The nanobody in this study covered a mixed surface on a DUF952 domain-containing protein: a largely hydrophobic patch built from a helix and nearby strands, bordered by a polar helix and a serine-glycine loop. Everything said here about structures and binding came from computational prediction, not measurement.

Target sequence: MSMILHIAYRAQWERGQAEGAYQAESLATQGFIHTSRPDQLLGVANAIFKGQTDLVLLYVDPGKVSAEIKYEVPSGSHEAFPHIYGLLSTSAVIKVVDFLPDDNGLFALPADLASPE

Starting nanobody: QVQLQESGGGLVQAGGSLRLSCAASGRTSSVFAYGWFRKAPGKEREFVAAIYWRAGTTYYADSVKGRFAFSRDNAKNTVYLQMNSLKPEDTAVYYCVAGDPWYGGIYDEKDYHYWGQGTQVTVSS

Co-folded model of the target and the binder:
Amino acid sequence: MSMILHIAYRAQWERGQAEGAYQAESLATQGFIHTSRPDQLLGVANAIFKGQTDLVLLYVDPGKVSAEIKYEVPSGSHEAFPHIYGLLSTSAVIKVVDFLPDDNGLFALPADLASPE
Amino acid sequence: QVQLQESGGGLVQAGGSLRLSCAASGRTSSVFAYGWFRKAPGKEREFVAAIYWRAGTTYYADSVKGRFAFSRDNAKNTVYLQMNSLKPEDTAVYYCVAGDPWYGGIYDEKDYHYWGQGTQVTVSS
């Protein structure tokens, strides 16, 4: 399974549902929507989104994304991240879960993304 | 859509202190991070310090670590750079910046889309 993940503000996701297509602010400012593989998610969440309670996690099927997806290495990183170069059709989002931090403000992988062991 | 206004620069003797302020206005809810870059004569622009706004995580260039302290005032949408033990090498125009640097991109000026006009800091010996 090759799904990719996007941490979204709930209000922005709800707007995307009403319109049929989701966009993050980065689409306007950088030209693409940031996504992560499951093994990249927590590094991003705990560095950028620590303590925030207004988030949802979007599960994206890359095969349903009409925009180009490029795996690119951001400055200061040693690994490539998937970037969606266009609007994200809500039909490509196959699951949405609340993404809430623990009492220390830190995130954990949802159970369905955690190691099968 | 974000405007940044720096203040607090000036002339100070080596060993002295200054506090830079940067007030943000406009569509600030979309900003992930604020930072400071500086440009000295004859040098390339360089990273000084940054903060992921909502997370509170701070980062510093090695050359200023332990001497500069980044802080924020959420109610005023304002960030501060307390600069202590200033050296002549700290002389530069300091730019407040804002943007959405991704994980690992906090140091890269390309990831900051909003820039203030800059404030001059001059450290005399």

Residues are numbered sequentially along each chain, not by an antibody scheme. Each mutant was made from the best design so far, the incumbent, and compared with it. All mutations were in the binder.

## Mutant 1: Y52N and Y103E

Y52N with Y103E was predicted to be deleterious. Tyr52 in CDR2 had rested on target Ala47 and Ile48, and Tyr103 in CDR3 on Gly43, Val44 and Ala47. The mutant could not be placed reliably. Polar side chains probably suited this greasy helix poorly, though neither mutation was tested alone.

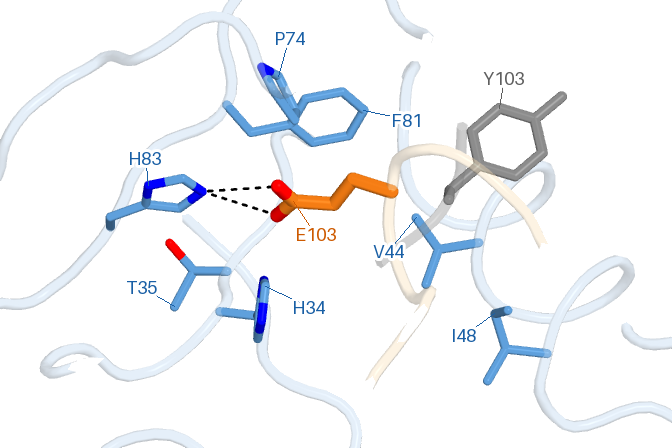
Y103E near target Val44, Ile48 and Phe81, with the old side chain gray, the new one orange and target residues blue. Throughout, dashed lines are the polar contacts of just the one model drawn; the text goes by what most predictions agree on, which may be fewer bonds.

## Mutant 2: D100E

D100E gave a predicted gain and became the incumbent. Asp100 in CDR3 had hydrogen-bonded to target Thr29. Glu100 kept that bond, added one to the Ser26 backbone and lay against Glu25 and Ser26, although binder Phe32 left target Tyr9. The extra methylene apparently extended its reach along the polar helix.

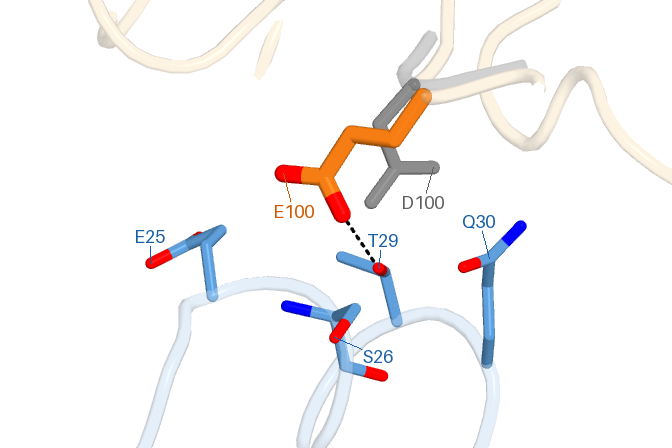
D100E with target Glu25, Ser26, Thr29 and Gln30.

## Mutant 3: G104E

G104E was predicted to be neutral. Gly104 in CDR3 had only grazed target Ser75 to Ser77, whereas glutamate hydrogen-bonded to Ser77 and His78. Bonds to a loop may merely replace bonds to water.

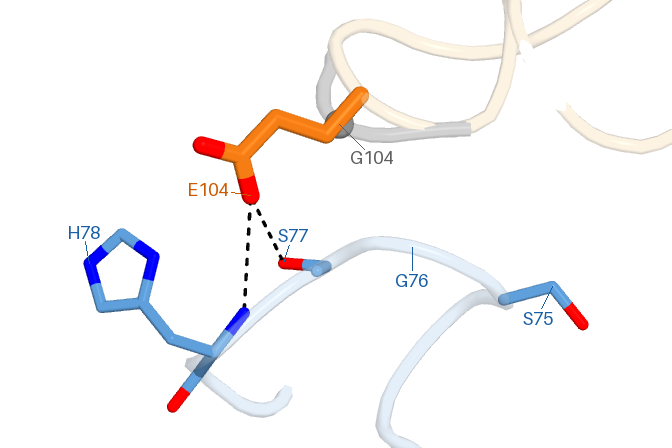
G104E beside target residues Ser75 to His78.

## Mutant 4: Y52W

Y52W came out level with the incumbent in the prediction. Tryptophan covered target Ala47 and Ile48 just as tyrosine had, and binder Tyr114 gained a hydrogen bond to target Glu25.

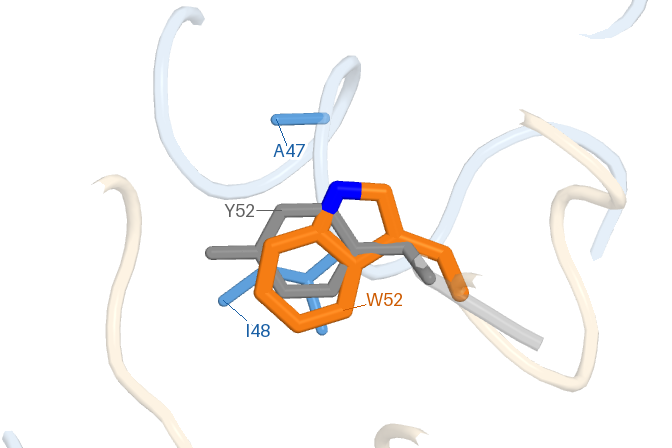
Y52W with target Ala47 and Ile48.

## Mutant 5: S30H

S30H made no predicted difference. Ser30 in CDR1 had leaned on target Glu25, while histidine only brushed Glu25 and Tyr9. Binder Ser29 gained a backbone hydrogen bond to Tyr9, but binder Asp108 lost its bond to target Ser75.

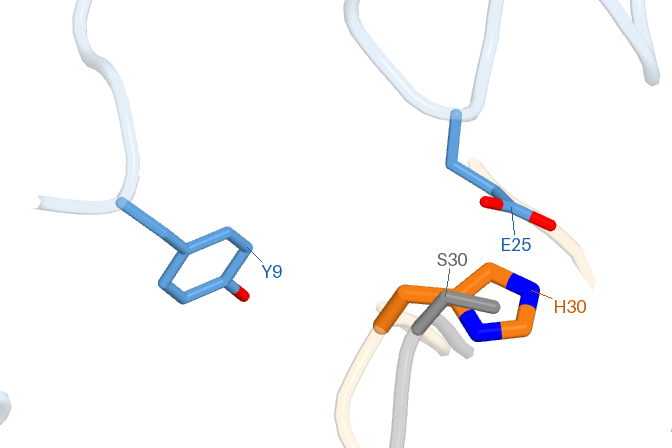
S30H near target Tyr9 and Glu25.

## Mutant 6: P101I and D108S

Combining P101I and D108S in CDR3 produced a large predicted loss. Pro101 had scarcely reached target Ile48, while Asp108 had hydrogen-bonded to Ser75. No dependable complex emerged. Losing proline's rigidity, aspartate's bond or both could have been responsible.

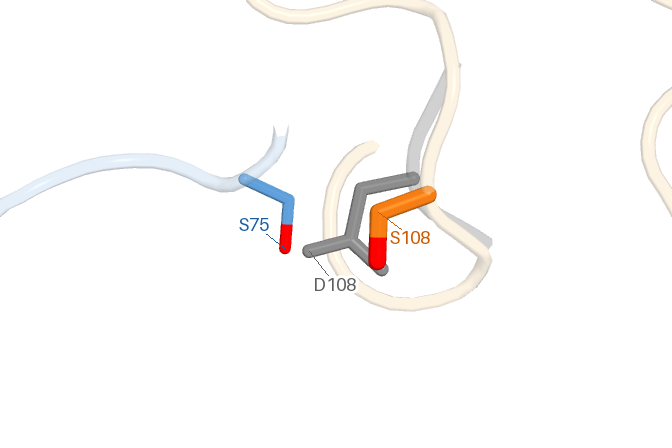
D108S beside target Ser75, drawn on the incumbent's pose.

## Mutant 7: A55Y

A55Y came out behind in the prediction. Ala55 in CDR2 had sat lightly against target Ala47, Ile48 and Lys50, and with tyrosine the binder's placement became uncertain. There may have been too little room for a ring.

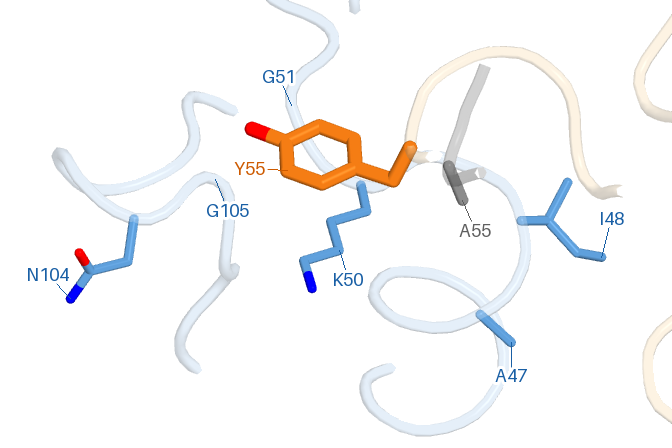
A55Y near target Ala47, Ile48, Lys50 and Gly51.

## Mutant 8: D111G

The prediction for D111G was neutral. Both aspartate and glycine at this CDR3 position made only glancing contact with target Gln30, suggesting that the side chain contributed little in this design.

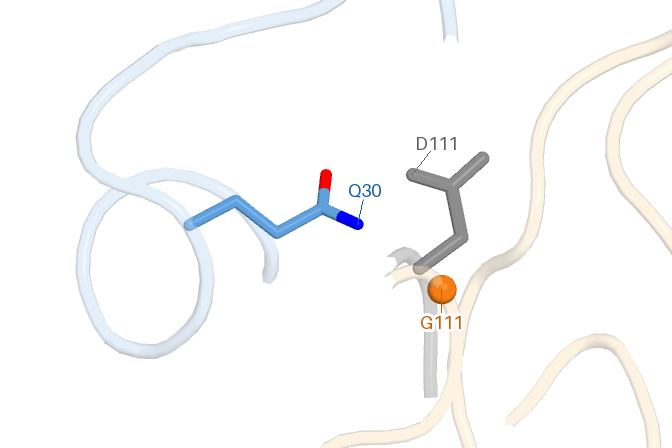
D111G near target Gln30.

## Mutant 9: W102Y and H113S

Together, W102Y and H113S left predicted binding about unchanged. In CDR3, Tyr102 kept tryptophan's contacts with target His34, Val44 and Ile48 but lost Phe49 and Phe81. Ser113 hydrogen-bonded to the backbone of target Thr29, where histidine had packed. Binder Asp111 gained a backbone bond to Gln30, while Asp108 released Ser75. These changes may have cancelled out.

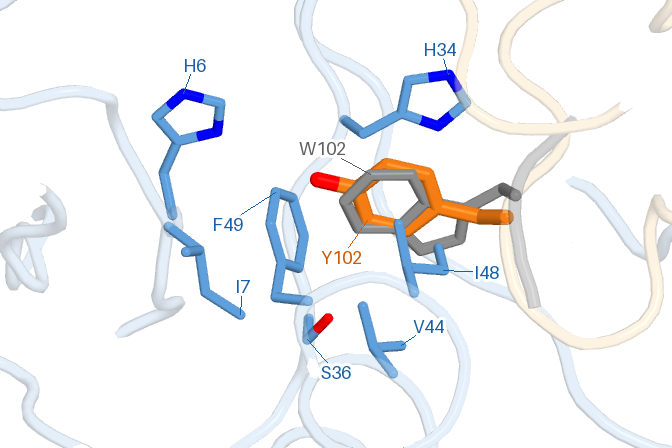
W102Y among target His34, Val44, Ile48 and Phe49.

## Mutant 10: H113Q

H113Q brought neither a predicted gain nor a loss. Glutamine lay against target Thr29 as histidine had, although binder Glu100 no longer packed against Ser26. The imidazole ring seemed dispensable.

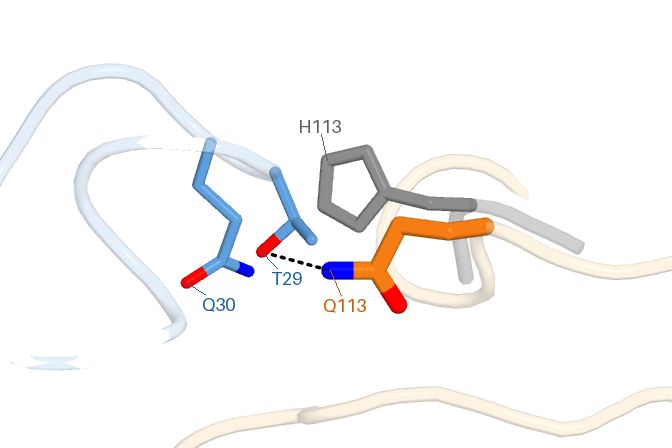
H113Q with target Thr29 and Gln30.

## Mutant 11: Y103M and D108Y

Y103M with D108Y was predicted to be beneficial, and both mutations passed into the incumbent. Met103 kept tyrosine's contacts with target Gly43, Val44 and Ala47, as a flexible hydrophobic chain might. Tyr108 gave up aspartate's hydrogen bond but spread across Ser75 and Gly76, and binder Asp111 now bonded to Ser75. Credit could not be divided between the two.

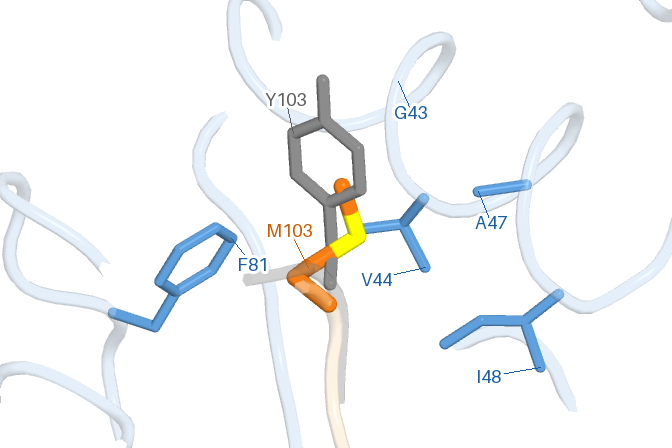
Y103M with target Gly43, Val44, Ala47, Ile48 and Phe81.

## Mutant 12: Y107V and Y108S

A predicted loss followed Y107V with Y108S. Neither residue at CDR3 position 107 held a lasting target contact. Ser108 hardly reached target Ser75, where tyrosine had covered Ser75 and Gly76, and the bond from binder Asp111 disappeared. Lost coverage was a plausible cause, although Tyr107 might have supported the binder's own loop.

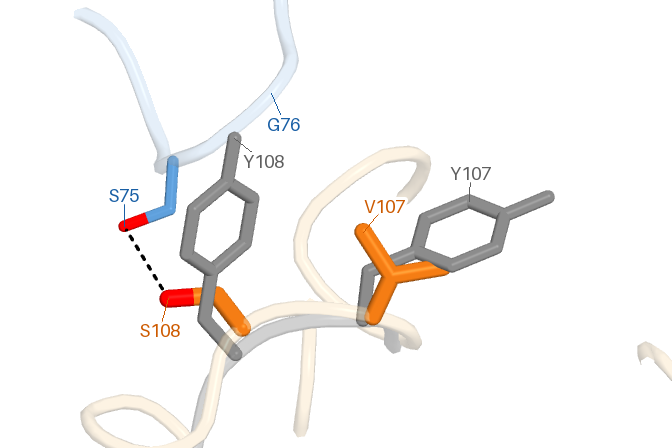
Y108S and Y107V near target Ser75 and Gly76.

## Mutant 13: E100Y and W102Y

E100Y with W102Y fell behind in the prediction. Tyr100 lay against target Glu25 and Thr29 but lacked Glu100's hydrogen bonds to Ser26, Thr29 and Gln30. Tyr102 again missed Phe81, and binder Ser30 shifted from Glu25 to Tyr9. Since Tyr102 had been tolerated in mutant 9, the lost bonds were the likelier cause, though this pair could not prove it.

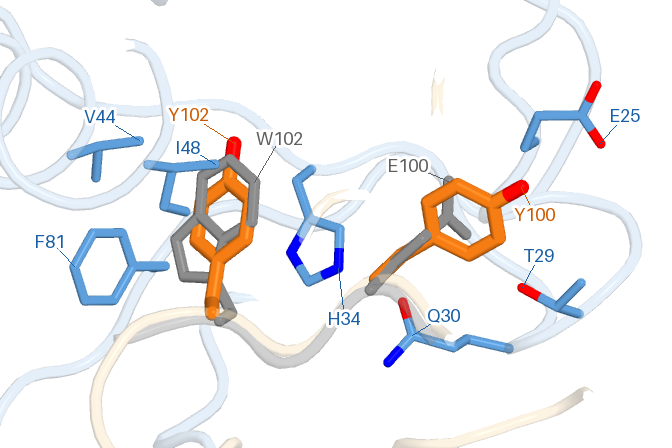
W102Y and E100Y with target Glu25, Thr29, His34, Ile48 and Phe81.

## Mutant 14: A55G and H113D

A55G plus H113D was predicted to be strongly deleterious. Ala55 had touched target Lys50 and His113 had touched Thr29, but the mutant had no trustworthy pose. Glycine may have loosened CDR2, or the added negative charge may have been unwelcome.

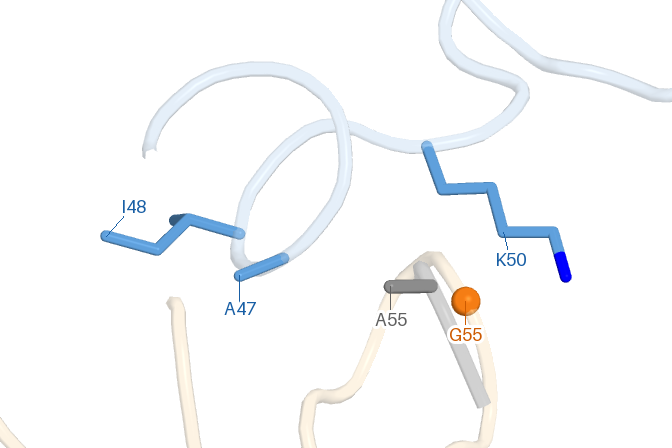
A55G near target Ala47, Ile48 and Lys50, drawn on the incumbent's pose.

## Mutant 15: Y52W

Y52W, now on a background carrying Met103 and Tyr108, came out ahead in the prediction and was kept. Tryptophan again matched tyrosine's contacts with target Ala47 and Ile48. Elsewhere, binder Phe32 regained Tyr9, Trp102 reached Pro74 and Met103 reached Ile48. The contrast with mutant 4 suggested that the larger ring's value depended on its neighbors.

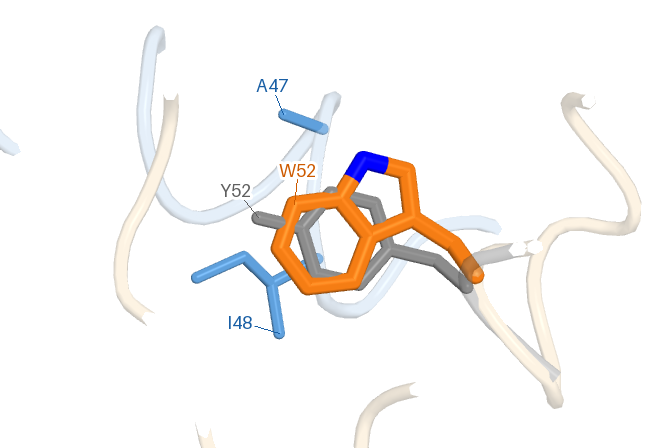
Y52W beside target Ala47 and Ile48.

## Mutant 16: W102F

W102F caused a large predicted loss. Trp102 had nestled among target His34, Val44, Ile48, Pro74 and Phe81, and with phenylalanine no convincing arrangement was found. Tyrosine had been better tolerated on earlier backgrounds, so the site may need the longer reach or polar group that tryptophan and tyrosine offer.

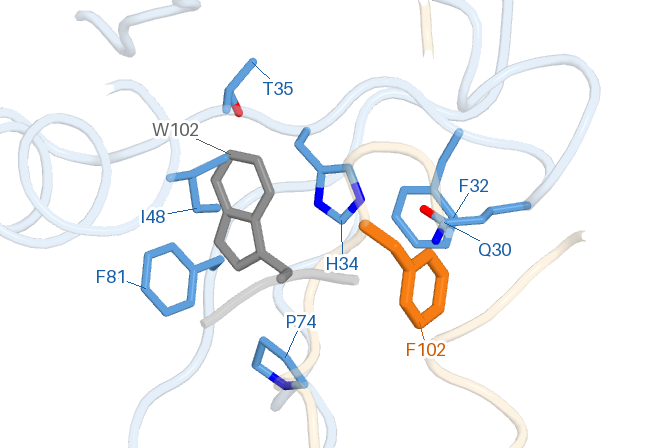
W102F among target Phe32, His34, Ile48, Pro74 and Phe81.

## Mutant 17: F32L

F32L was predicted to be beneficial and replaced the incumbent. Phe32 in CDR1 had packed against target Tyr9, Ile48 and Phe49, whereas leucine only skimmed Ile48. Binder Arg54 now packed against and hydrogen-bonded to Tyr9, and binder Ser29 bonded to Glu25. However, the Ser30–Glu25, Glu100–Gln30 backbone and Lys110–Ser75 contacts (binder residue first) were lost. The smaller side chain may have made room for Arg54, but the contacts alone did not settle the reason.

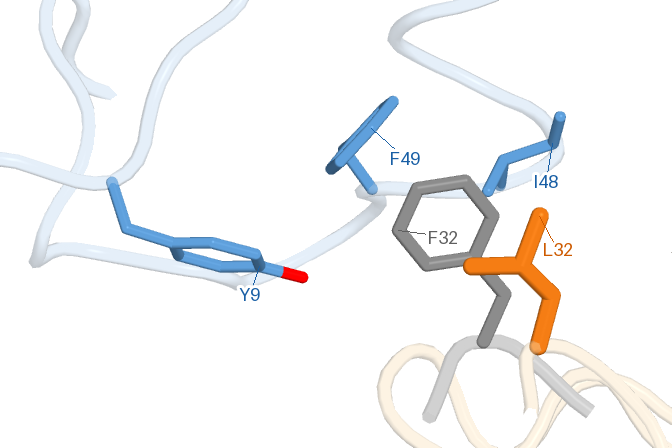
F32L with target Tyr9, Ile48 and Phe49.

## The resulting design

The best design carried F32L, Y52W, D100E, Y103M and D108Y. It came out far ahead of the starting nanobody in the prediction, with a confidently modelled interface.

Final nanobody: QVQLQESGGGLVQAGGSLRLSCAASGRTSSVLAYGWFRKAPGKEREFVAAIWWRAGTTYYADSVKGRFAFSRDNAKNTVYLQMNSLKPEDTAVYYCVAGEPWMGGIYYEKDYHYWGQGTQVTVSS

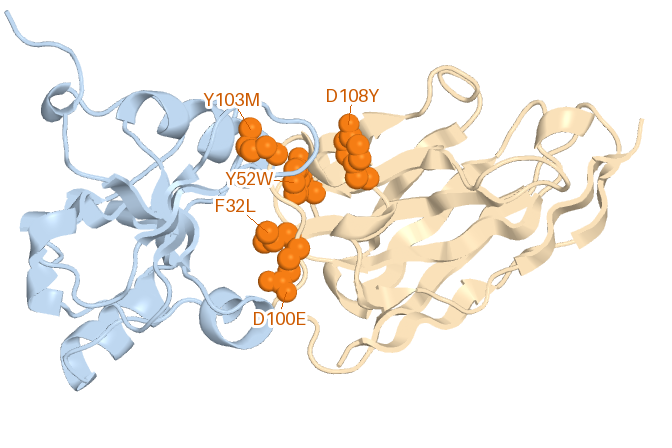
The whole final complex, with the target pale blue, the binder pale orange and side chains that differ from the start as orange spheres.

## What this target wants

The predictions favored a hydrophobic center: binder Trp102 among target His34, Val44, Ile48, Pro74 and Phe81, with Trp52 and Met103 covering the helix around Ala47 and Ile48. Beside it, they favored a small alanine at 55, near target Lys50, and leucine over phenylalanine at 32.

At the rim, they favored glutamate at 100, hydrogen-bonding to target Thr29, and, in combination with Met103, tyrosine at 108 across Ser75 and Gly76. Binder Arg27 and Ser29 held target Glu25, Arg54 engaged Tyr9 and Gln52, and Asp111 and the Gly105 backbone bonded to Ser75.

The predictions argued against phenylalanine at 102 and a bulky ring at 55. Polar replacements at 52 and 103, tyrosine at 100, serine at 108, isoleucine at 101, valine at 107, glycine at 55 and aspartate at 113 also deserve caution, though each was tested only within a pair. Extra hydrogen bonds at the edge, as from Glu104, did not guarantee a predicted gain.